The target is pyridoxamine 5'-phosphate oxidase from an unclassified Mycolicibacterium.

Target sequence: MGIHLSETEVWAEIEAAHTGIYTTLRSDGSPVSLPIWFVVAEQRIYVQTPGRSKKVSRIRRDHRGSFLVERGEQWSELCAVMLPVATSEVADEDELDSAAAAFDDKYRSFRPSSKVTSQATKNAYSSMTLLRLQPAGPALSWDNSRIRLNAPSAEVDASSNAR

Starting binder sequence: MSDFLSGYSPEERREKLYPVFPVLSFALVMAMDAALAAGRPAEARELHRLFLEAIDEFGAEPENRDEAEDYRRLAADLRREIDDLERRQR

This is the structural model for those sequences.
Amino acid sequence: MGIHLSETEVWAEIEAAHTGIYTTLRSDGSPVSLPIWFVVAEQRIYVQTPGRSKKVSRIRRDHRGSFLVERGEQWSELCAVMLPVATSEVADEDELDSAAAAFDDKYRSFRPSSKVTSQATKNAYSSMTLLRLQPAGPALSWDNSRIRLNAPSAEVDASSNAR
Amino acid sequence: MSDFLSGYSPEERREKLYPVFPVLSFALVMAMDAALAAGRPAEARELHRLFLEAIDEFGAEPENRDEAEDYRRLAADLRREIDDLERRQR
């Protein structure tokens, strides 16, 4: 157990994150890692890509990837989850509708209002391809806050710290 | 901000900018939209130059070429919005 997260905690960390890092593989096996907005439903991760993307055919040929979320600034706050995933395109209309609603719910407050959004931007983001990232193996995780460290005092006496 | 890419060699851009481009592109688009909504087309035009520069660096990698073309189409549409606003203010 230690610093690692349970399965329930893994999904809680993924769902709580604002942005994730999605990694896919080039044809030569080298990784490409990109930050991306996403939603979680039923232990699946969904991401959108604007417009018609030819990446879909590449992902279909090599579905392997990973999804990473992390948080914290101080060493004692660092927490991360990396989940191996397999990617497929969503075609089911109910799944598309559910994901669209989840994206709106999660990100509405982070989008500019339609009053300040240009028609060009509205058009570009109105036609999205939805990708489903299915878990493909156990998560790698850690949470440094489970390590109990005493913060140094501002008046630290060098002799008292010799223990 | 206008020079944030000038501090990177081409190799450094590939290593440091490609992983963050989707987030960077969205931030630039939102900033351009905010400048347009505020009636500041000169500011939007400067941001547009940065957007094109980032798209070019992203698209230099062959695997990103098709996605970069989608961003170029968005950039062209935003350019027209900026031009239209400038005309209205003259």

Every structure here is computed, and the effect of each sequence change is likewise judged from a model's prediction of the complex, not from a measurement.

Problem: Begin with the starting design. Binder residues Ala34, on helix 2, and Asp70, on helix 4, both sit at the edge of the interface. Is the Ala34→Glu, Asp70→Phe variant predicted to represent an improvement in binding to the target?

Solution: Yes, a predicted improvement, and a plain one. Ala34 has only a slight contact with target Val116, while Glu34 rests against target Pro112. Asp70 makes glancing contact with target Arg52 and Ser53; Phe70 instead packs against target Pro50, Ala124 and Met128. A likely reason is that a large aromatic ring suits this mostly greasy patch better than a small charged group does. The two substitutions arrive together, so their shares can't be separated. Both are carried forward.

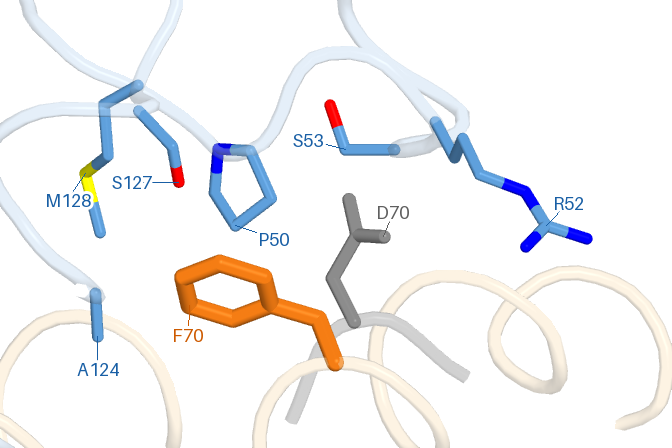
Close-up of Asp70→Phe with target residues Pro50, Arg52, Ser53, Ala124, Ser127 and Met128; the old side chain is gray, the new one orange and the target's residues blue. These views use one predicted model apiece and draw its polar contacts as dashes; the text goes by what most predictions agree on, which may be fewer bonds.

Problem: Stay on binder helix 4. Asp66 lies against target Arg52, and the side chain of Glu81 hydrogen-bonds to the backbone of target Ala120. Should Asp66→Arg with Glu81→Arg be considered a gain-of-binding variant by prediction?

Solution: No, it is predicted to lose binding, by a large margin. The model no longer settles on a trustworthy placement for the binder, so there are no new contacts to read. One plausible cause is charge: Arg66 would put a positive group where an acid had faced target Arg52. Which substitution does more harm is unknown. The running best keeps Asp66 and Glu81.

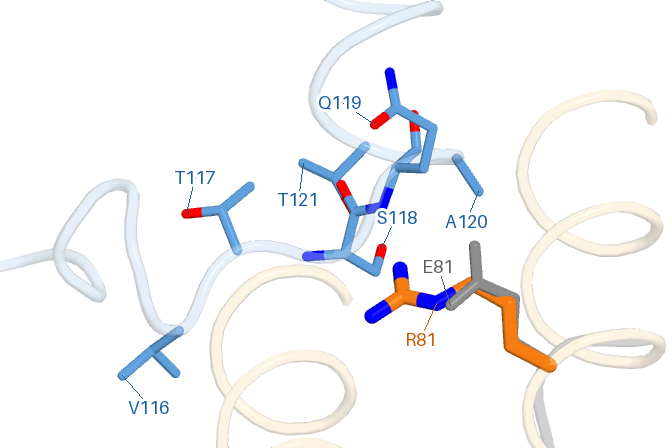
Close-up of Glu81→Arg, laid onto the earlier design's pose, with target residues Val116, Thr117, Ser118, Gln119, Ala120 and Thr121.

Problem: Now take Glu81 together with Asp77, a neighbor on helix 4 that only grazes target Ala120. Suppose someone swapped in Asp77→Ser and Glu81→Lys. Would that be an upgrade for predicted binding?

Solution: No, a predicted downgrade, and a large one. Again the modelled complex loses any dependable arrangement. Since Asp77 had little contact to lose, the reversal of charge at position 81 may matter more, but the pair doesn't prove it. Neither substitution is kept.

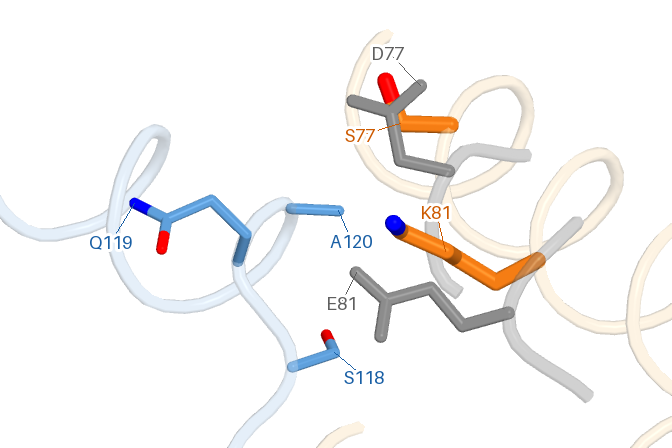
Close-up of Asp77→Ser and Glu81→Lys with target residues Ser118, Gln119 and Ala120.

Problem: Move to the middle of binder helix 2. The side chain of Asp33 hydrogen-bonds to target Ser118, including its backbone, and to target Thr121, and it also lies against target Thr117. Is the Asp33→Phe variant predicted to improve binding to the target?

Solution: No, a predicted regression, and a severe one. This substitution stands alone, so the loss belongs to it. The model can't place the variant with any certainty. The likely reason is that Phe is bulky and its side chain can't form the hydrogen bonds that Asp makes with this polar stretch of the target. Asp33 stays.

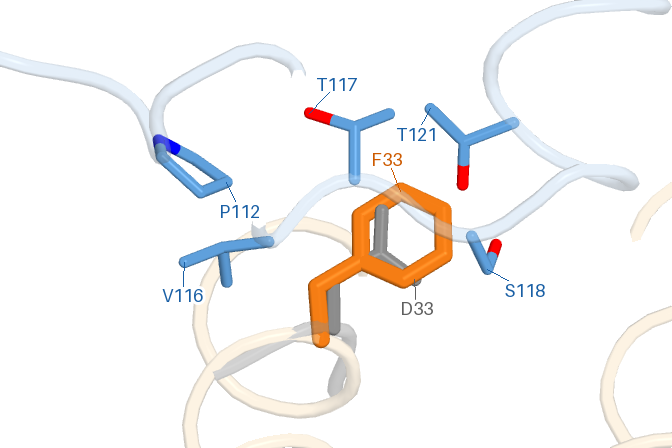
Close-up of Asp33→Phe, laid onto the earlier design's pose, with target residues Pro112, Val116, Thr117, Ser118 and Thr121.

Problem: Perhaps a polar replacement is gentler. Gln keeps hydrogen-bonding ability but drops the charge and is longer. Ser25, earlier on helix 2, has a faint contact with target Tyr125. Should Ser25→Thr with Asp33→Gln be considered a gain-of-binding variant by prediction?

Solution: No, it is predicted to lose binding heavily. The predicted docking falls apart here too. Polarity alone may not be enough at position 33, where size and charge could also count, though Ser25→Thr came along and can't be ruled out. The running best is unchanged.

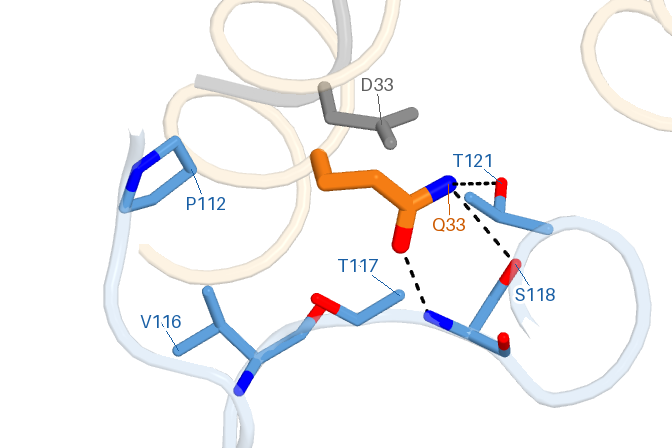
Close-up of Asp33→Gln with target residues Pro112, Val116, Thr117, Ser118 and Thr121.

Problem: Return to position 81, this time with a single, neutral replacement. Glu81 still holds its hydrogen bond to the backbone of target Ala120. Suppose someone swapped in Glu81→Asn. Would that be an upgrade for predicted binding?

Solution: Yes, a predicted upgrade of plain size. The contacts don't explain it. Asn81 merely brushes target Ser118 and Ala120, the hydrogen bond is gone, and nearby Leu78 on the binder also loses its packing against Ala120. The lesson is modest: a visible hydrogen bond isn't always worth what it seems. Asn81 joins the running best.

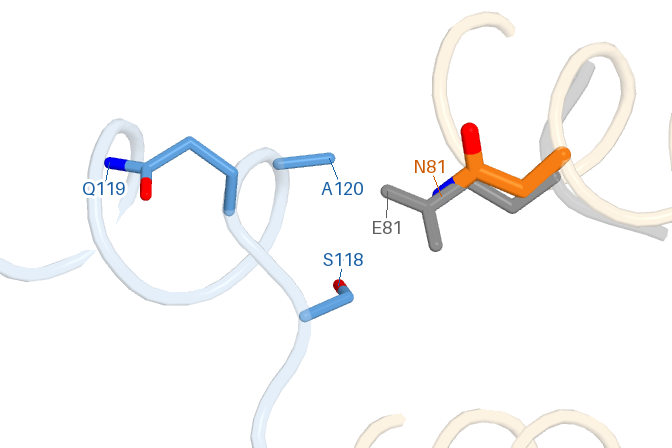
Close-up of Glu81→Asn with target residues Ser118, Gln119 and Ala120.

Problem: On binder helix 2, Met30 lies against target Pro112. Ala is much smaller. Is the Met30→Ala variant predicted to represent an improvement in binding to the target?

Solution: No; binding is predicted to be neither better nor worse. Ala30 trades the Pro112 contact for light touches on target Phe110 and Arg111. The long Met side chain apparently contributes little here that Ala can't replace. With no gain, Met30 stays in the running best for now.

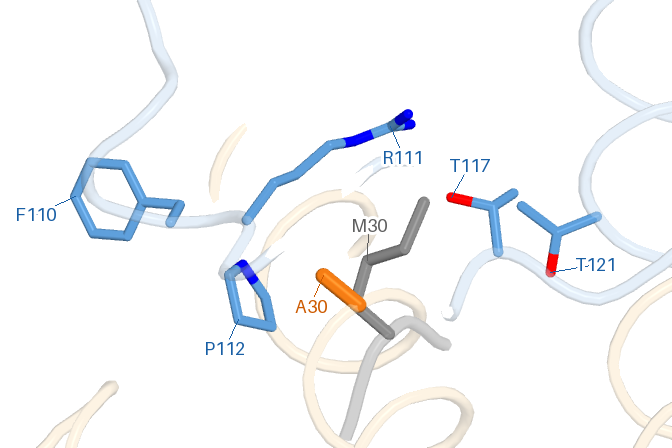
Close-up of Met30→Ala with target residues Phe110, Arg111, Pro112, Thr117 and Thr121.

Problem: Two established contacts are trimmed at once. Asp33 has its hydrogen bonds to target Ser118 and Thr121, and Phe70 its packing on target Pro50, Ala124 and Met128. Should Asp33→Ala with Phe70→Leu be considered a gain-of-binding variant by prediction?

Solution: No, it is predicted to lose binding, and by a wide margin. No reliable pose survives. Ala33 has no side-chain group for hydrogen bonding, which probably hurts; Leu70 remains greasy but gives up the aromatic ring. How the damage divides between them is open. Both original residues are retained.

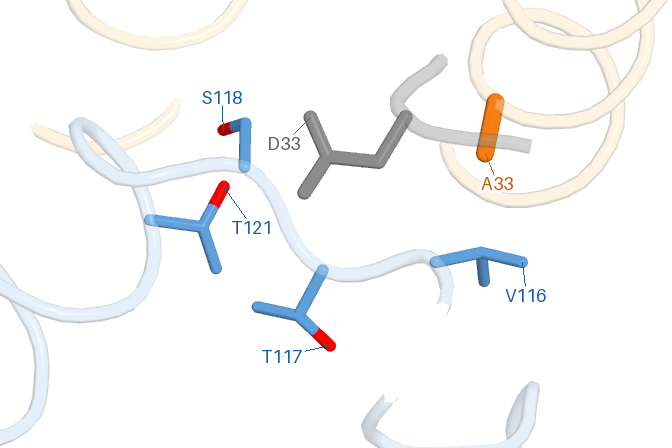
Close-up of Asp33→Ala, laid onto the earlier design's pose, with target residues Val116, Thr117, Ser118 and Thr121.

Problem: Arg73, on binder helix 4, sits close to target Arg52, positive beside positive. Suppose someone swapped in Arg73→Glu. Would that be an upgrade for predicted binding?

Solution: Yes, a predicted upgrade, again plain in size. Glu73 forms a salt bridge with target Arg52, so a probable repulsion becomes an attraction. Elsewhere, the binder's Glu34 packs against target Pro112 and its Glu67 gains a hydrogen bond to target Ser53. Glu73 is carried forward.

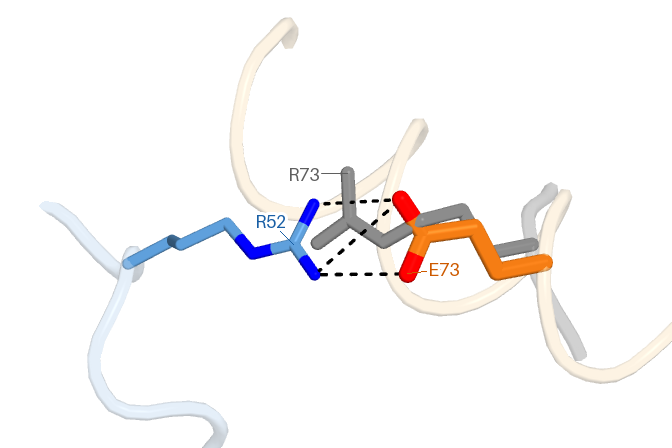
Close-up of Arg73→Glu with target residue Arg52.

Problem: Leu74, on binder helix 4, packs against target Ala120 and Ala124, while Asp77 touches Ala120 only lightly. Is the Leu74→Asn, Asp77→Leu variant, which puts a polar residue at one position and a greasy one at the other, predicted to improve binding?

Solution: No, a predicted regression, and a large one. The model finds no convincing arrangement. Polar Asn is probably a poor partner for the two target alanines, but the accompanying change at Asp77 leaves the blame shared. The running best keeps Leu74 and Asp77.

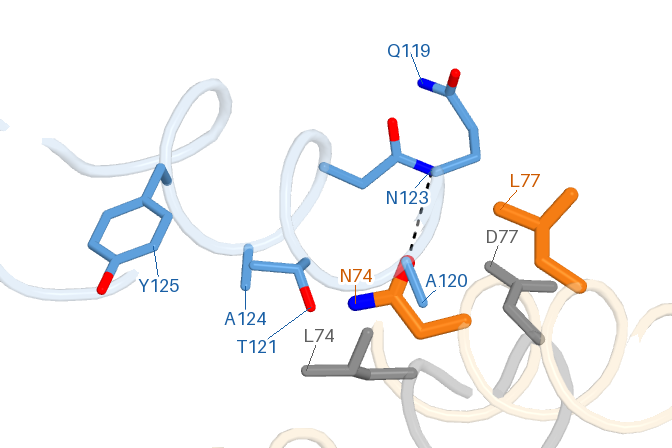
Close-up of Leu74→Asn and Asp77→Leu with target residues Ala120, Thr121, Asn123, Ala124 and Tyr125.

Problem: Phe26, on binder helix 2, packs against target Trp37 and Tyr125. Met is also greasy, but flexible and not aromatic. Should Phe26→Met be considered a gain-of-binding variant by prediction?

Solution: No, it is predicted to lose binding, plainly though not drastically. Met26 still reaches both Trp37 and Tyr125, but the binder's Val23 loses its contact with Trp37. An aromatic ring probably suits these two aromatic target residues better than Met does. Phe26 stays.

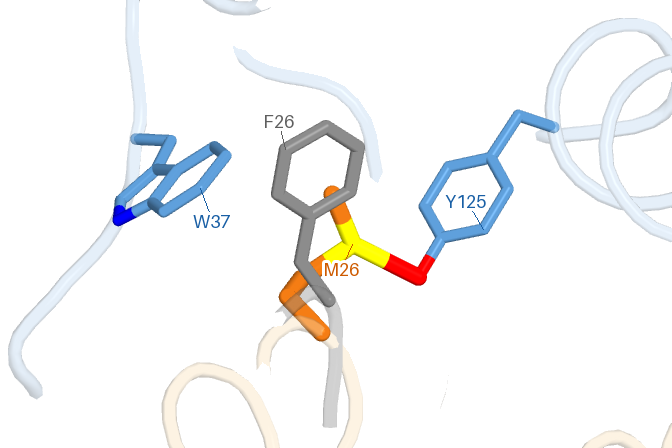
Close-up of Phe26→Met with target residues Trp37 and Tyr125.

Problem: Val20, in the binder loop before helix 2, rests on target Pro35. Met30 now makes only slight contact with target Thr117 and Thr121. Suppose someone swapped in Val20→Tyr and Met30→Ala. Would that be an upgrade for predicted binding?

Solution: Yes, a predicted upgrade of plain size. Tyr20 keeps the Pro35 contact, Ala30 packs on target Arg111 and Pro112, and the binder's Val23 gains target Ile36, while Glu67 gives up its hydrogen bond to Ser53. Met30→Ala alone was neutral in an earlier round, before Glu73 was present, which hints that the larger, aromatic Tyr20 matters, without proving it. Both substitutions are carried forward.

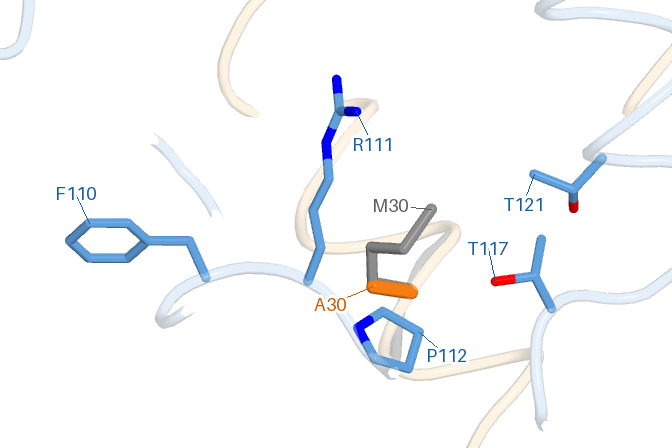
Close-up of Met30→Ala with target residues Phe110, Arg111, Pro112, Thr117 and Thr121.

Problem: Phe4, in a binder loop, has no lasting contact with the target, and Leu74 packs on target Ala120 and Ala124. Is the Phe4→Leu, Leu74→Trp variant predicted to represent an improvement in binding to the target?

Solution: No, a predicted regression of plain size. Yet Trp74 seems to gain contacts: it hydrogen-bonds to target Thr121 and packs on Thr121, Ala124, Tyr125 and Met128, losing only Ala120. The contacts therefore don't account for the result, and Phe4→Leu may play a part. The running best stands.

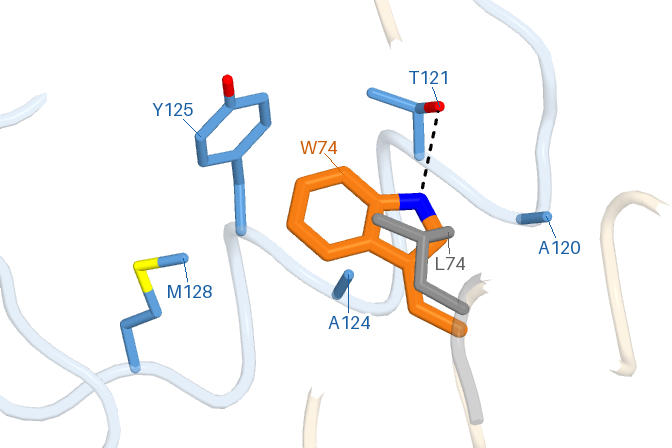
Close-up of Leu74→Trp with target residues Ala120, Thr121, Ala124, Tyr125 and Met128.

Problem: Trp74 appears again, now with Met in place of Phe26, which at this stage packs on target Trp37, Arg111 and Tyr125. Should Phe26→Met with Leu74→Trp be considered a gain-of-binding variant by prediction?

Solution: No, it is predicted to lose binding badly. The binder shifts on the target. Met26 keeps only Tyr125, Val23 loses target Ile36 and Trp37, and Glu63 loses its salt bridge with target Arg26. Trp74 does pack widely and hydrogen-bond to Thr121, and Tyr20 reaches target Leu34, but these gains evidently don't compensate. Phe26 and Leu74 remain.

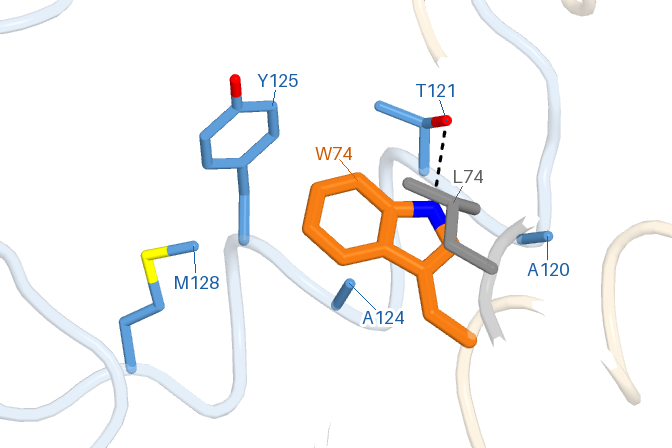
Close-up of Leu74→Trp with target residues Ala120, Thr121, Ala124, Tyr125 and Met128.

Problem: Finally, both Asp33 and Phe70 are replaced by charged residues, with position 70 returning to its starting identity. Suppose someone swapped in Asp33→Arg and Phe70→Asp. Would that be an upgrade for predicted binding?

Solution: No, a predicted downgrade, and a large one. The model can't seat the variant convincingly. Arg33 reverses the charge where Asp made its hydrogen bonds, and Asp70 removes the ring from its greasy patch; either could be costly, and the pair doesn't say which is worse. Neither is kept.

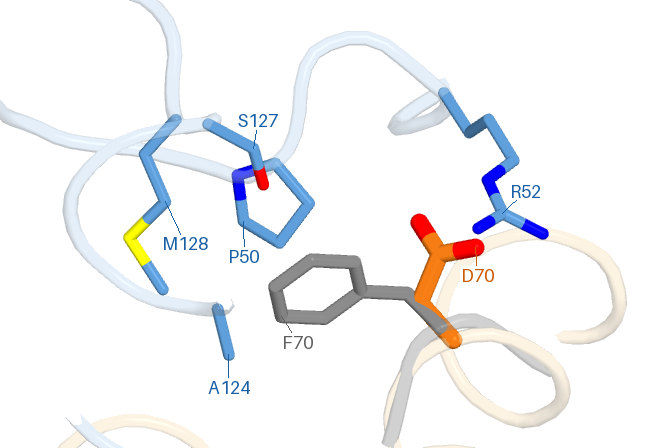
Close-up of Phe70→Asp, laid onto the earlier design's pose, with target residues Pro50, Arg52, Ala124, Ser127 and Met128.

The overall best is therefore the design from the Val20→Tyr, Met30→Ala round. It also carries Ala34→Glu, Asp70→Phe, Arg73→Glu and Glu81→Asn, and is predicted to bind far better than the starting design.

Final binder sequence: MSDFLSGYSPEERREKLYPYFPVLSFALVAAMDEALAAGRPAEARELHRLFLEAIDEFGAEPENRDEAEFYRELAADLRRNIDDLERRQR

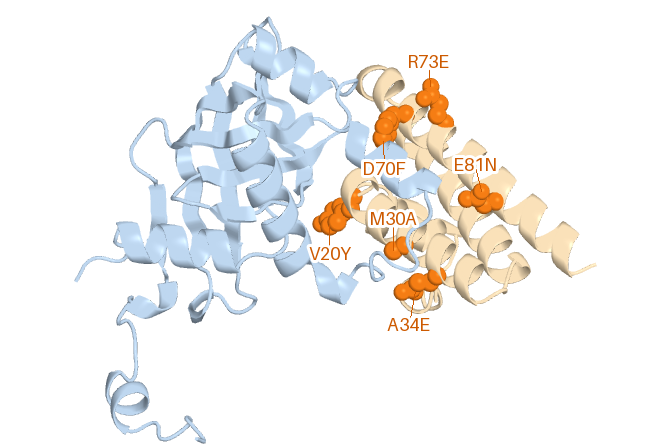
The whole final complex, with the target in pale blue, the binder in pale orange and the side chains that differ from the start as orange spheres.

What does this target want from a binder? On helix 2, the predictions favor an aromatic Phe26 against target Trp37, Arg111 and Tyr125, and Asp33 beside target Thr117, Ser118 and Thr121. Every replacement tried at 33 fares far worse, though only Phe was tested alone. Position 30 tolerates a small Ala, and Tyr20 looks helpful beside Pro35.

On helix 4, the predictions favor a greasy, probably aromatic residue at 70, facing Pro50, Ala124 and Met128, and Leu at 74, against Ala120 and Ala124. Both Asn and Trp at 74 did worse, but always with a partner substitution. Acids suit the target's basic rim: Glu73 pairs with Arg52, and in the final model Glu63 pairs with Arg26 and Arg58, and Glu67 with Lys55, though those last two positions were never varied. Position 81 prefers neutral Asn to Glu, for reasons the contacts don't show.

What to avoid, then, is positive charge facing Arg52, the loss of Asp33, and trading Phe26 for a non-aromatic residue. It is also unwise to judge a substitution by its contacts alone: Trp74 gained several without a predicted benefit, and Asn81 lost some yet came out ahead.